Student: The target is a DNA-binding protein from Periweissella, possibly just one domain of it: MTEQRLADNQFPRLMNKRVLCDYLGVSAPIVDNLIKFDGLNAAAFTPSRNGGKTNTLFIKERVLEWELKVGL

The starting nanobody, numbered sequentially along its chain, is: QVQLVESGGGLVQAGGSLKVSCAASGRTSRLGAMAWFRQAPGKEREFVSGINRGGSTEYADSVKGRFTISRDNTKNTVSLQMDSLKPEDTAVYYCAALFLGDRIYRDPERYHYWGQGTQVTVSS

Tutor: All the structures and effects we discuss come from computational prediction, and none is confirmed by experiment.

Student: What happens with R110->H in the binder's CDR3?

Tutor: It is predicted to be harmful. R110 lies against the target's F37 and hydrogen-bonds to that residue's backbone, whereas the mutant has no reliable placement on the target. Histidine is shorter and mostly uncharged, so it may lack the reach to do both jobs. The starting design remains our reference.

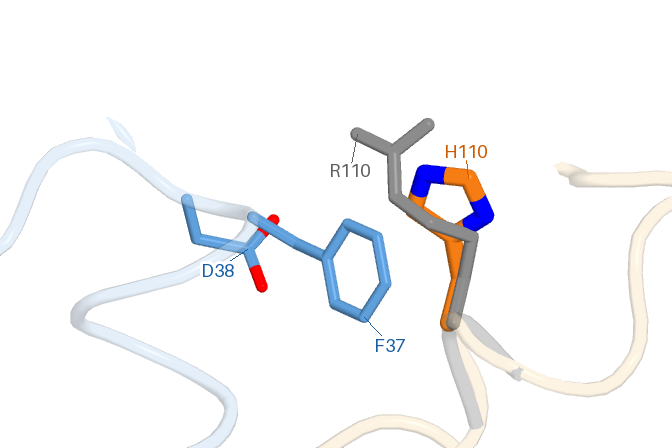
R110->H near target F37 and D38, with the mutant laid onto the reference pose, the old side chain in gray, the new one in orange and target residues in blue. In every panel, a dashed line is a polar contact in that particular model; the description keeps to bonds found in a majority of the models.

Student: And H112->G, further along that loop?

Tutor: This mutant is less likely to bind, by the model. H112 rests on the target's I30 and N33 and hydrogen-bonds to N33. Glycine has no side chain for either role and makes the loop more flexible, which may be why no clear binding arrangement emerges.

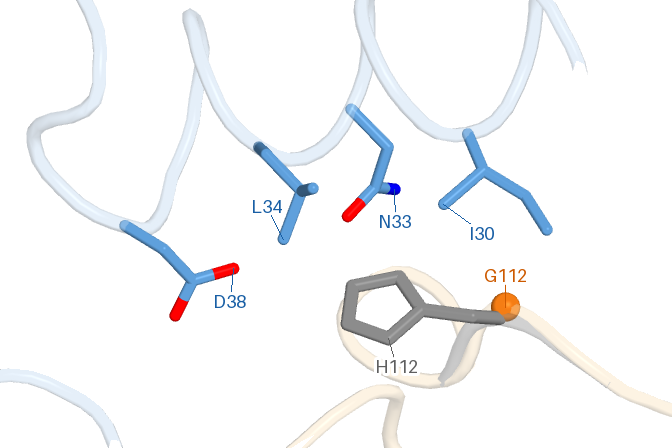
H112->G laid onto the reference pose, with target I30, N33, L34 and D38.

Student: What about reversing a CDR3 charge with E109->K?

Tutor: That is expected to hurt. E109 forms a salt bridge with the target's K36, touches F37 and hydrogen-bonds to N33 through its own backbone. Lysine would replace the attraction to K36 with repulsion, a plausible reason why the mutant's position becomes uncertain.

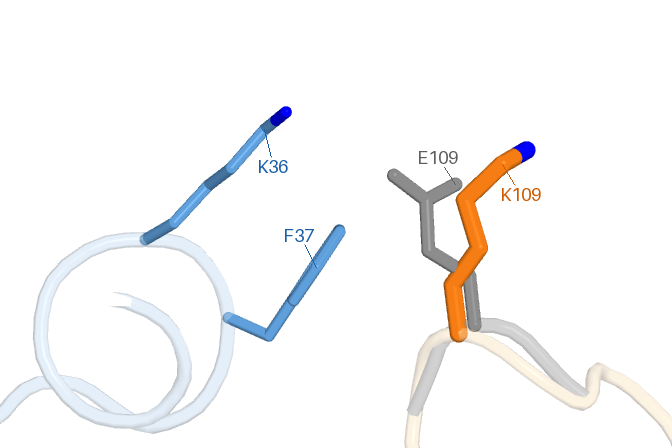
E109->K beside target K36 and F37.

Student: Suppose F99->V and Y113->W are made together in CDR3.

Tutor: The double mutant is expected to be a weaker binder. F99 covers a hydrophobic patch formed by the target's L24, V26 and L34, while Y113 leans on the target's I30. With both changed, the model finds no convincing complex. Valine may be too small or tryptophan too bulky, but we cannot separate their effects.

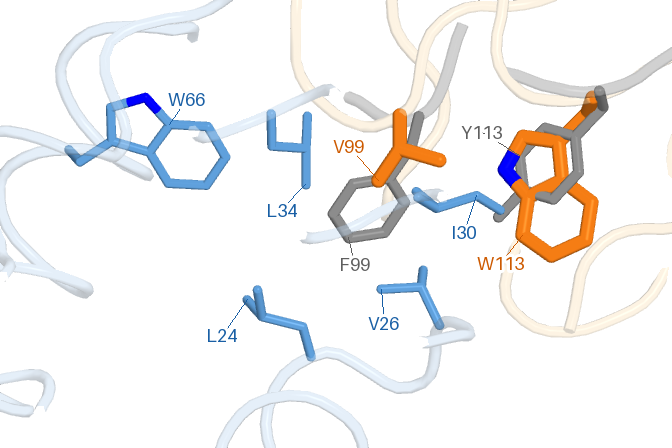
F99->V and Y113->W with target L24, V26, I30, L34 and W66.

Student: How does R27->N in CDR1 fare?

Tutor: It is predicted to be very helpful. R27 puts a positive charge close to the target's R5, which is also positive. The neutral asparagine makes no lasting contact with the target, so the gain probably comes from relieving repulsion. This mutant becomes the reference.

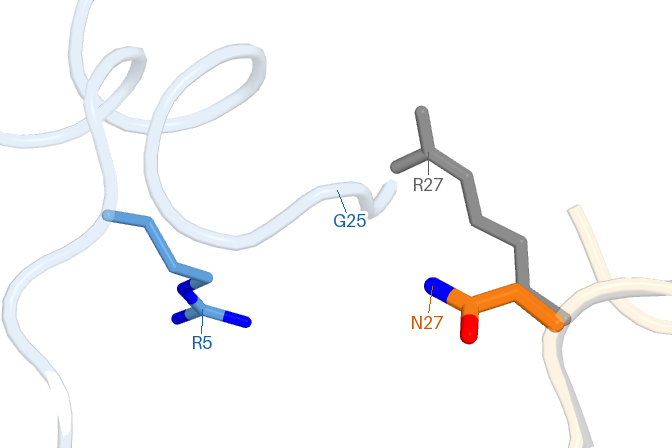
R27->N near target R5 and G25.

Student: CDR1 has another arginine. What does R30->I do?

Tutor: By the model, it makes binding far less likely. In the reference, R30 also sits near the target's R5, but it forms a salt bridge with E67 and a hydrogen bond to the backbone of L24. Isoleucine can supply neither, and the mutant has no settled pose. Those interactions appear to outweigh the nearby like charge.

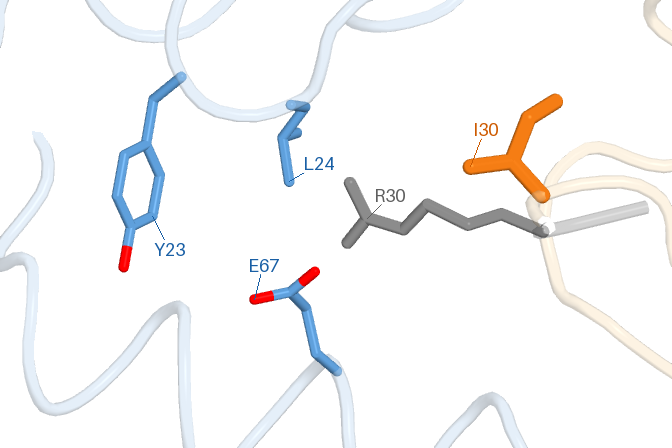
R30->I laid onto the reference pose, with target Y23, L24 and E67.

Student: Back in CDR3, what about R110->Y?

Tutor: It is expected to hurt badly. In the present reference, R110 has a salt bridge to the target's D38 as well as its packing and backbone hydrogen bond with F37. Tyrosine could in principle lie against F37, but it has no charge to offer D38, and the model cannot place the mutant reliably.

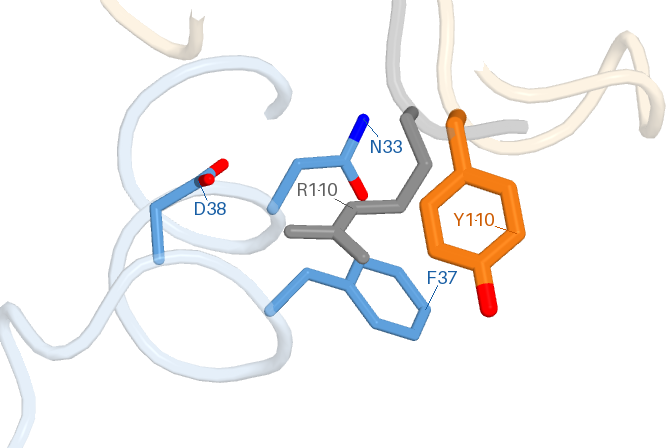
R110->Y with target N33, F37 and D38.

Student: And F99->D on its own?

Tutor: That mutant is expected to be a much weaker binder. The ring that covers the target's L24, V26 and L34 is gone, and so is any well-defined complex. Burying a carboxylate among hydrophobic side chains costs favorable contact with water, so this patch probably needs a nonpolar partner.

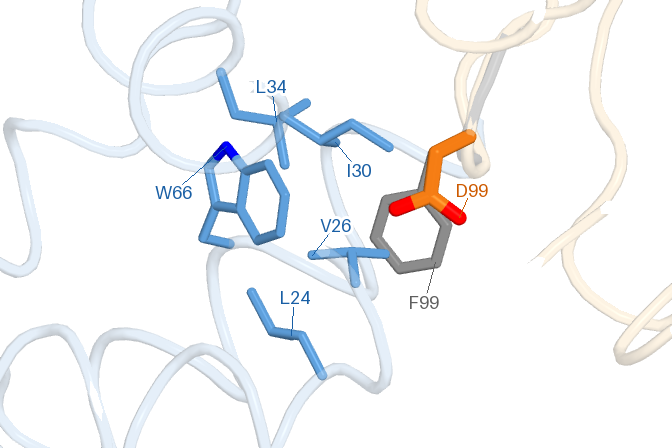
F99->D laid onto the reference pose, with target L24, V26, I30, L34 and W66.

Student: How does R110->F compare with the reference?

Tutor: It is predicted to be very harmful, again leaving the pose uncertain. Phenylalanine can neither hydrogen-bond to the backbone of the target's F37 nor pair with D38. Histidine, tyrosine and phenylalanine all fall short here, suggesting that a ring cannot stand in for arginine's long, flexible, charged side chain.

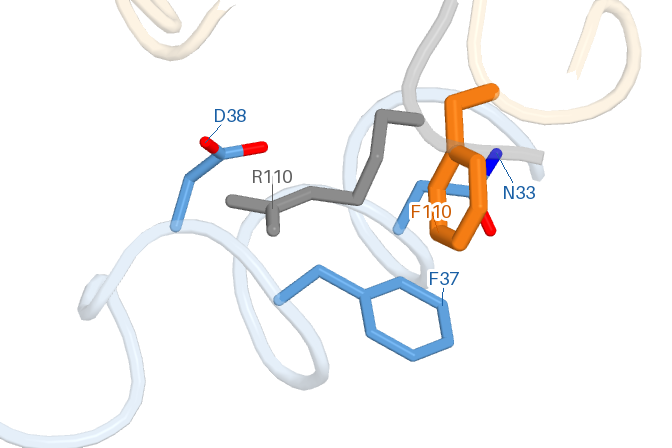
R110->F with target N33, F37 and D38.

Student: What does the model make of Y113->L?

Tutor: The mutant is much less likely to bind, by its account. Y113 lies against the target's I30, while the leucine version has no dependable pose. Leucine is hydrophobic too, so that property alone seems insufficient. A broad, flat ring may fit I30 better or help support the loop.

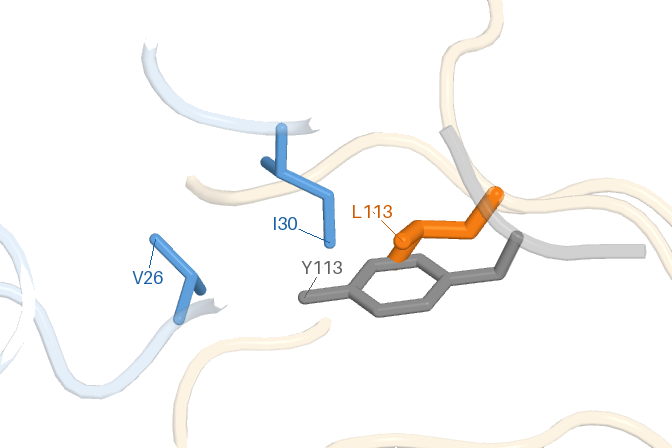
Y113->L near target V26 and I30.

Student: What about L100->R, also in CDR3?

Tutor: This substitution is expected to hurt a great deal. L100 nestles against the target's W66 and V70, and with arginine there the nanobody no longer docks convincingly. The target's acidic E67 is nearby, but putting a long, charged group on this hydrophobic surface probably costs more than any attraction repays.

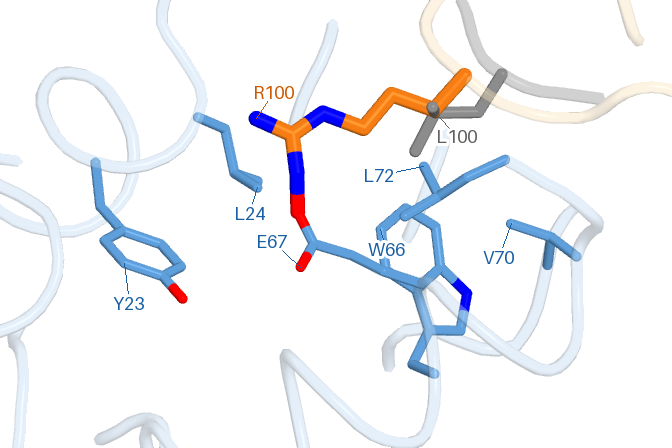
L100->R with target Y23, L24, W66, E67, V70 and L72.

Student: And R30->Y in CDR1?

Tutor: It is predicted to be strongly harmful. Tyrosine can donate a hydrogen bond, but it cannot reproduce R30's salt bridge to the target's E67 and may not line up with the backbone of L24. As with isoleucine, no clear pose remains, which points to a need for arginine's charge and reach.

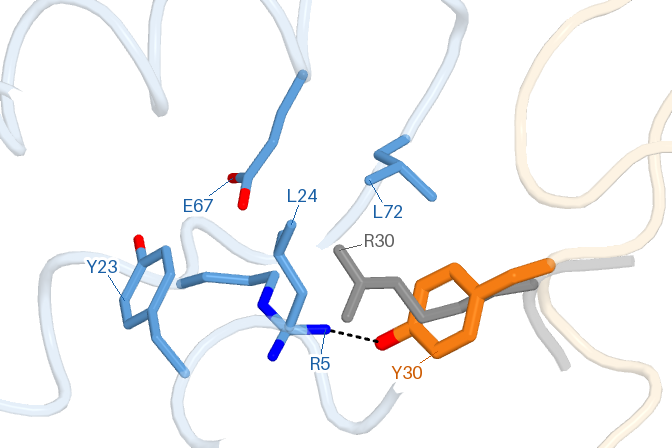
R30->Y with target R5, Y23, L24, E67 and L72.

Student: Turning to CDR2, what does R53->Q do?

Tutor: It is predicted to be harmless, though no real help. R53 only grazes the target's G71, and glutamine has no consistent contact at all, so there seems to be little to lose. The reference keeps R53.

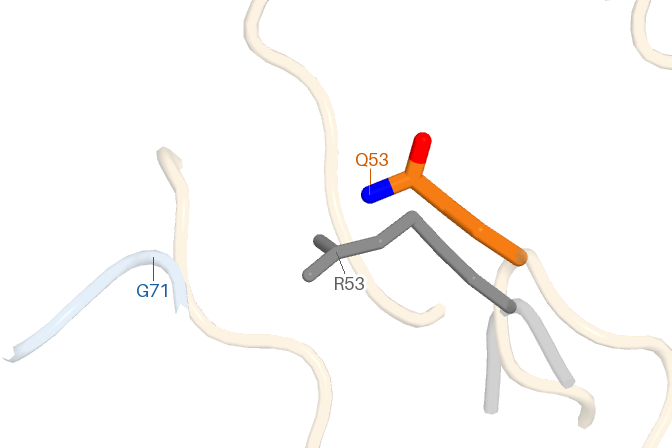
R53->Q near target G71.

Student: How about S29->N in CDR1 together with D102->N in CDR3?

Tutor: The pair is expected to help. Position 29 makes no regular target contact before or after. D102 just brushes the target's V70, whereas N102 lightly touches V70, G71 and L72, and the binder's H112 gains packing against the target's L34. Removing a negative charge near the end of the target chain might ease the approach, but neither substitution can be credited alone. Both enter the reference.

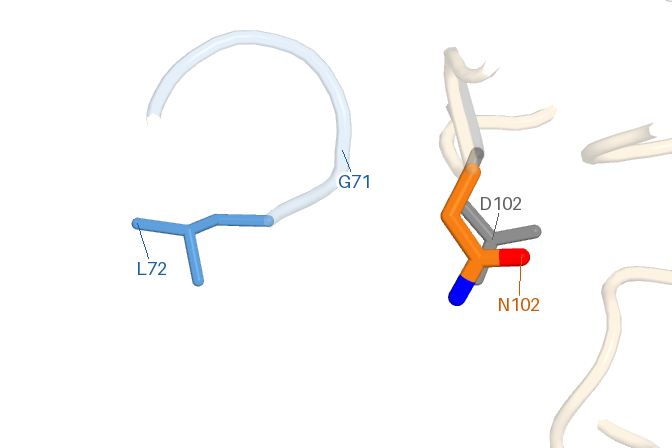
D102->N near target G71 and L72.

Student: What happens with H112->W?

Tutor: That mutant is expected to be a far weaker binder. H112 now fits against the target's I30, N33 and L34, still hydrogen-bonding to N33, while tryptophan leaves the complex poorly defined. Since glycine is also unfavorable, the site seems to call for a medium-sized side chain with a well-placed polar group.

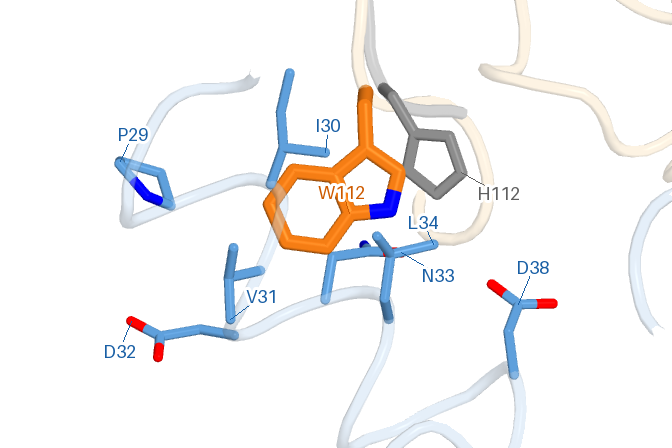
H112->W laid onto the reference pose, with target P29, I30, V31, D32, N33, L34 and D38.

Student: And its neighbor, with Y111->F?

Tutor: The model finds the mutant about as likely to bind as the reference. Neither residue keeps up a contact with the target, so the lost hydroxyl apparently matters little. Y111 stays.

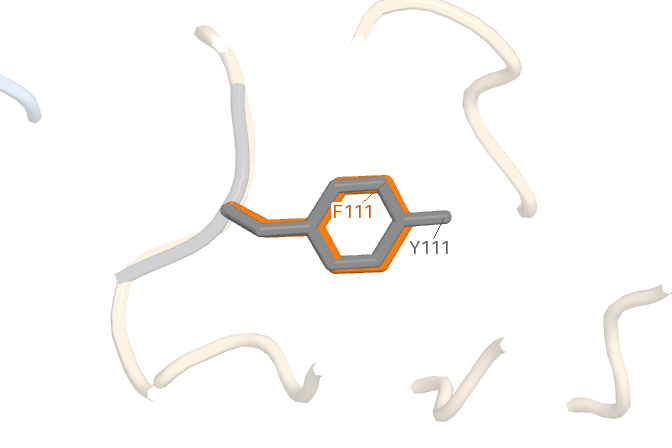
Y111->F, with no target residue close enough to be drawn.

Student: What does G101->I in CDR3 do?

Tutor: It is predicted to be helpful. G101 hardly meets the target's V70, but isoleucine sits against L34, D38 and V70, apparently filling unused space. Its neighbors adjust too. The binder's N102 gains a backbone-to-backbone hydrogen bond with V70 and rests on G71, and the binder's Y105 hydrogen-bonds to D38, although L100 loses its packing on V70. The new contacts seem to outweigh that loss, and this mutant becomes the reference.

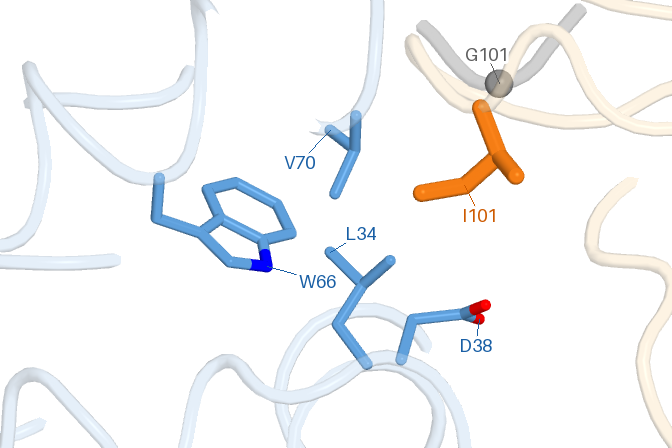
G101->I with target L34, D38, W66 and V70.

Student: What about Y113->F?

Tutor: It is expected to be neutral. Phenylalanine lies on the target's I30 just as tyrosine does. Together with the leucine result, this suggests that the ring matters and the hydroxyl is dispensable. The reference keeps Y113.

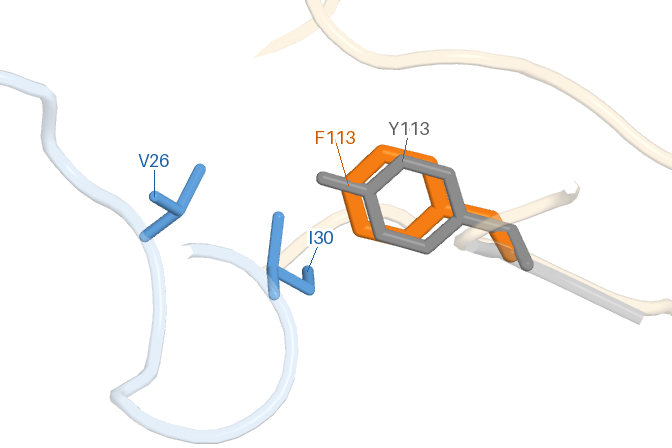
Y113->F near target V26 and I30.

Student: Which design comes out best overall?

Tutor: The one carrying R27->N, S29->N, G101->I and D102->N. It has a confidently modelled interface and is expected to be a much stronger binder than the starting nanobody.

Its sequence is: QVQLVESGGGLVQAGGSLKVSCAASGNTNRLGAMAWFRQAPGKEREFVSGINRGGSTEYADSVKGRFTISRDNTKNTVSLQMDSLKPEDTAVYYCAALFLINRIYRDPERYHYWGQGTQVTVSS

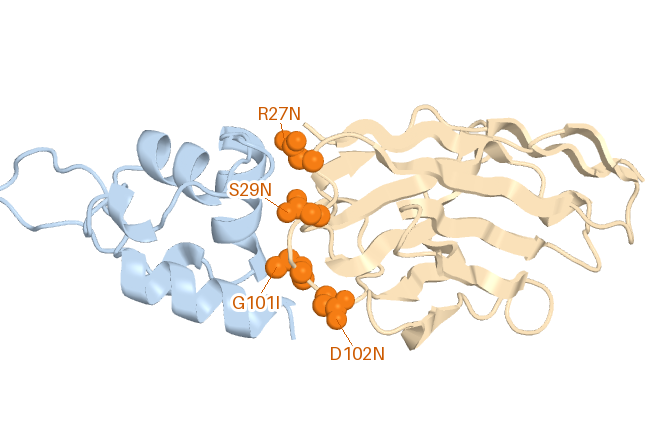
The whole final complex, with the target in pale blue, the binder in pale orange and side chains that differ from the start as orange spheres.

Student: So what does this target want from a binder?

Tutor: The predictions favor a hydrophobic core supplied by CDR3. The binder's F99 covers the target's L24, V26, I30 and L34, L100 lies against W66 and E67, and I101 fills the space by L34, D38 and V70. Position 113 suits tyrosine or phenylalanine against the target's I30, and position 112 suits histidine, which combines packing with a hydrogen bond to the target's N33.

Around that core, they favor matched polar partners: the binder's R30 for the target's E67 and L24 backbone, E109 for K36, Y105 for D38, and N102 with its backbone bonded to V70. Arginine is preferred at binder position 110, although in the final model it retains only its packing on the target's F37, so its polar contacts are less certain. The binder's R53 ends up hydrogen-bonded to the target's G71 backbone, but it tolerates glutamine in an earlier design.

The predictions argue against a positive charge at binder position 27 near the target's R5, or at 109 near K36. They also disfavor charged residues at binder positions 99 and 100, rings at 110, leucine at 113, glycine or tryptophan at 112, and giving up the arginine at 30.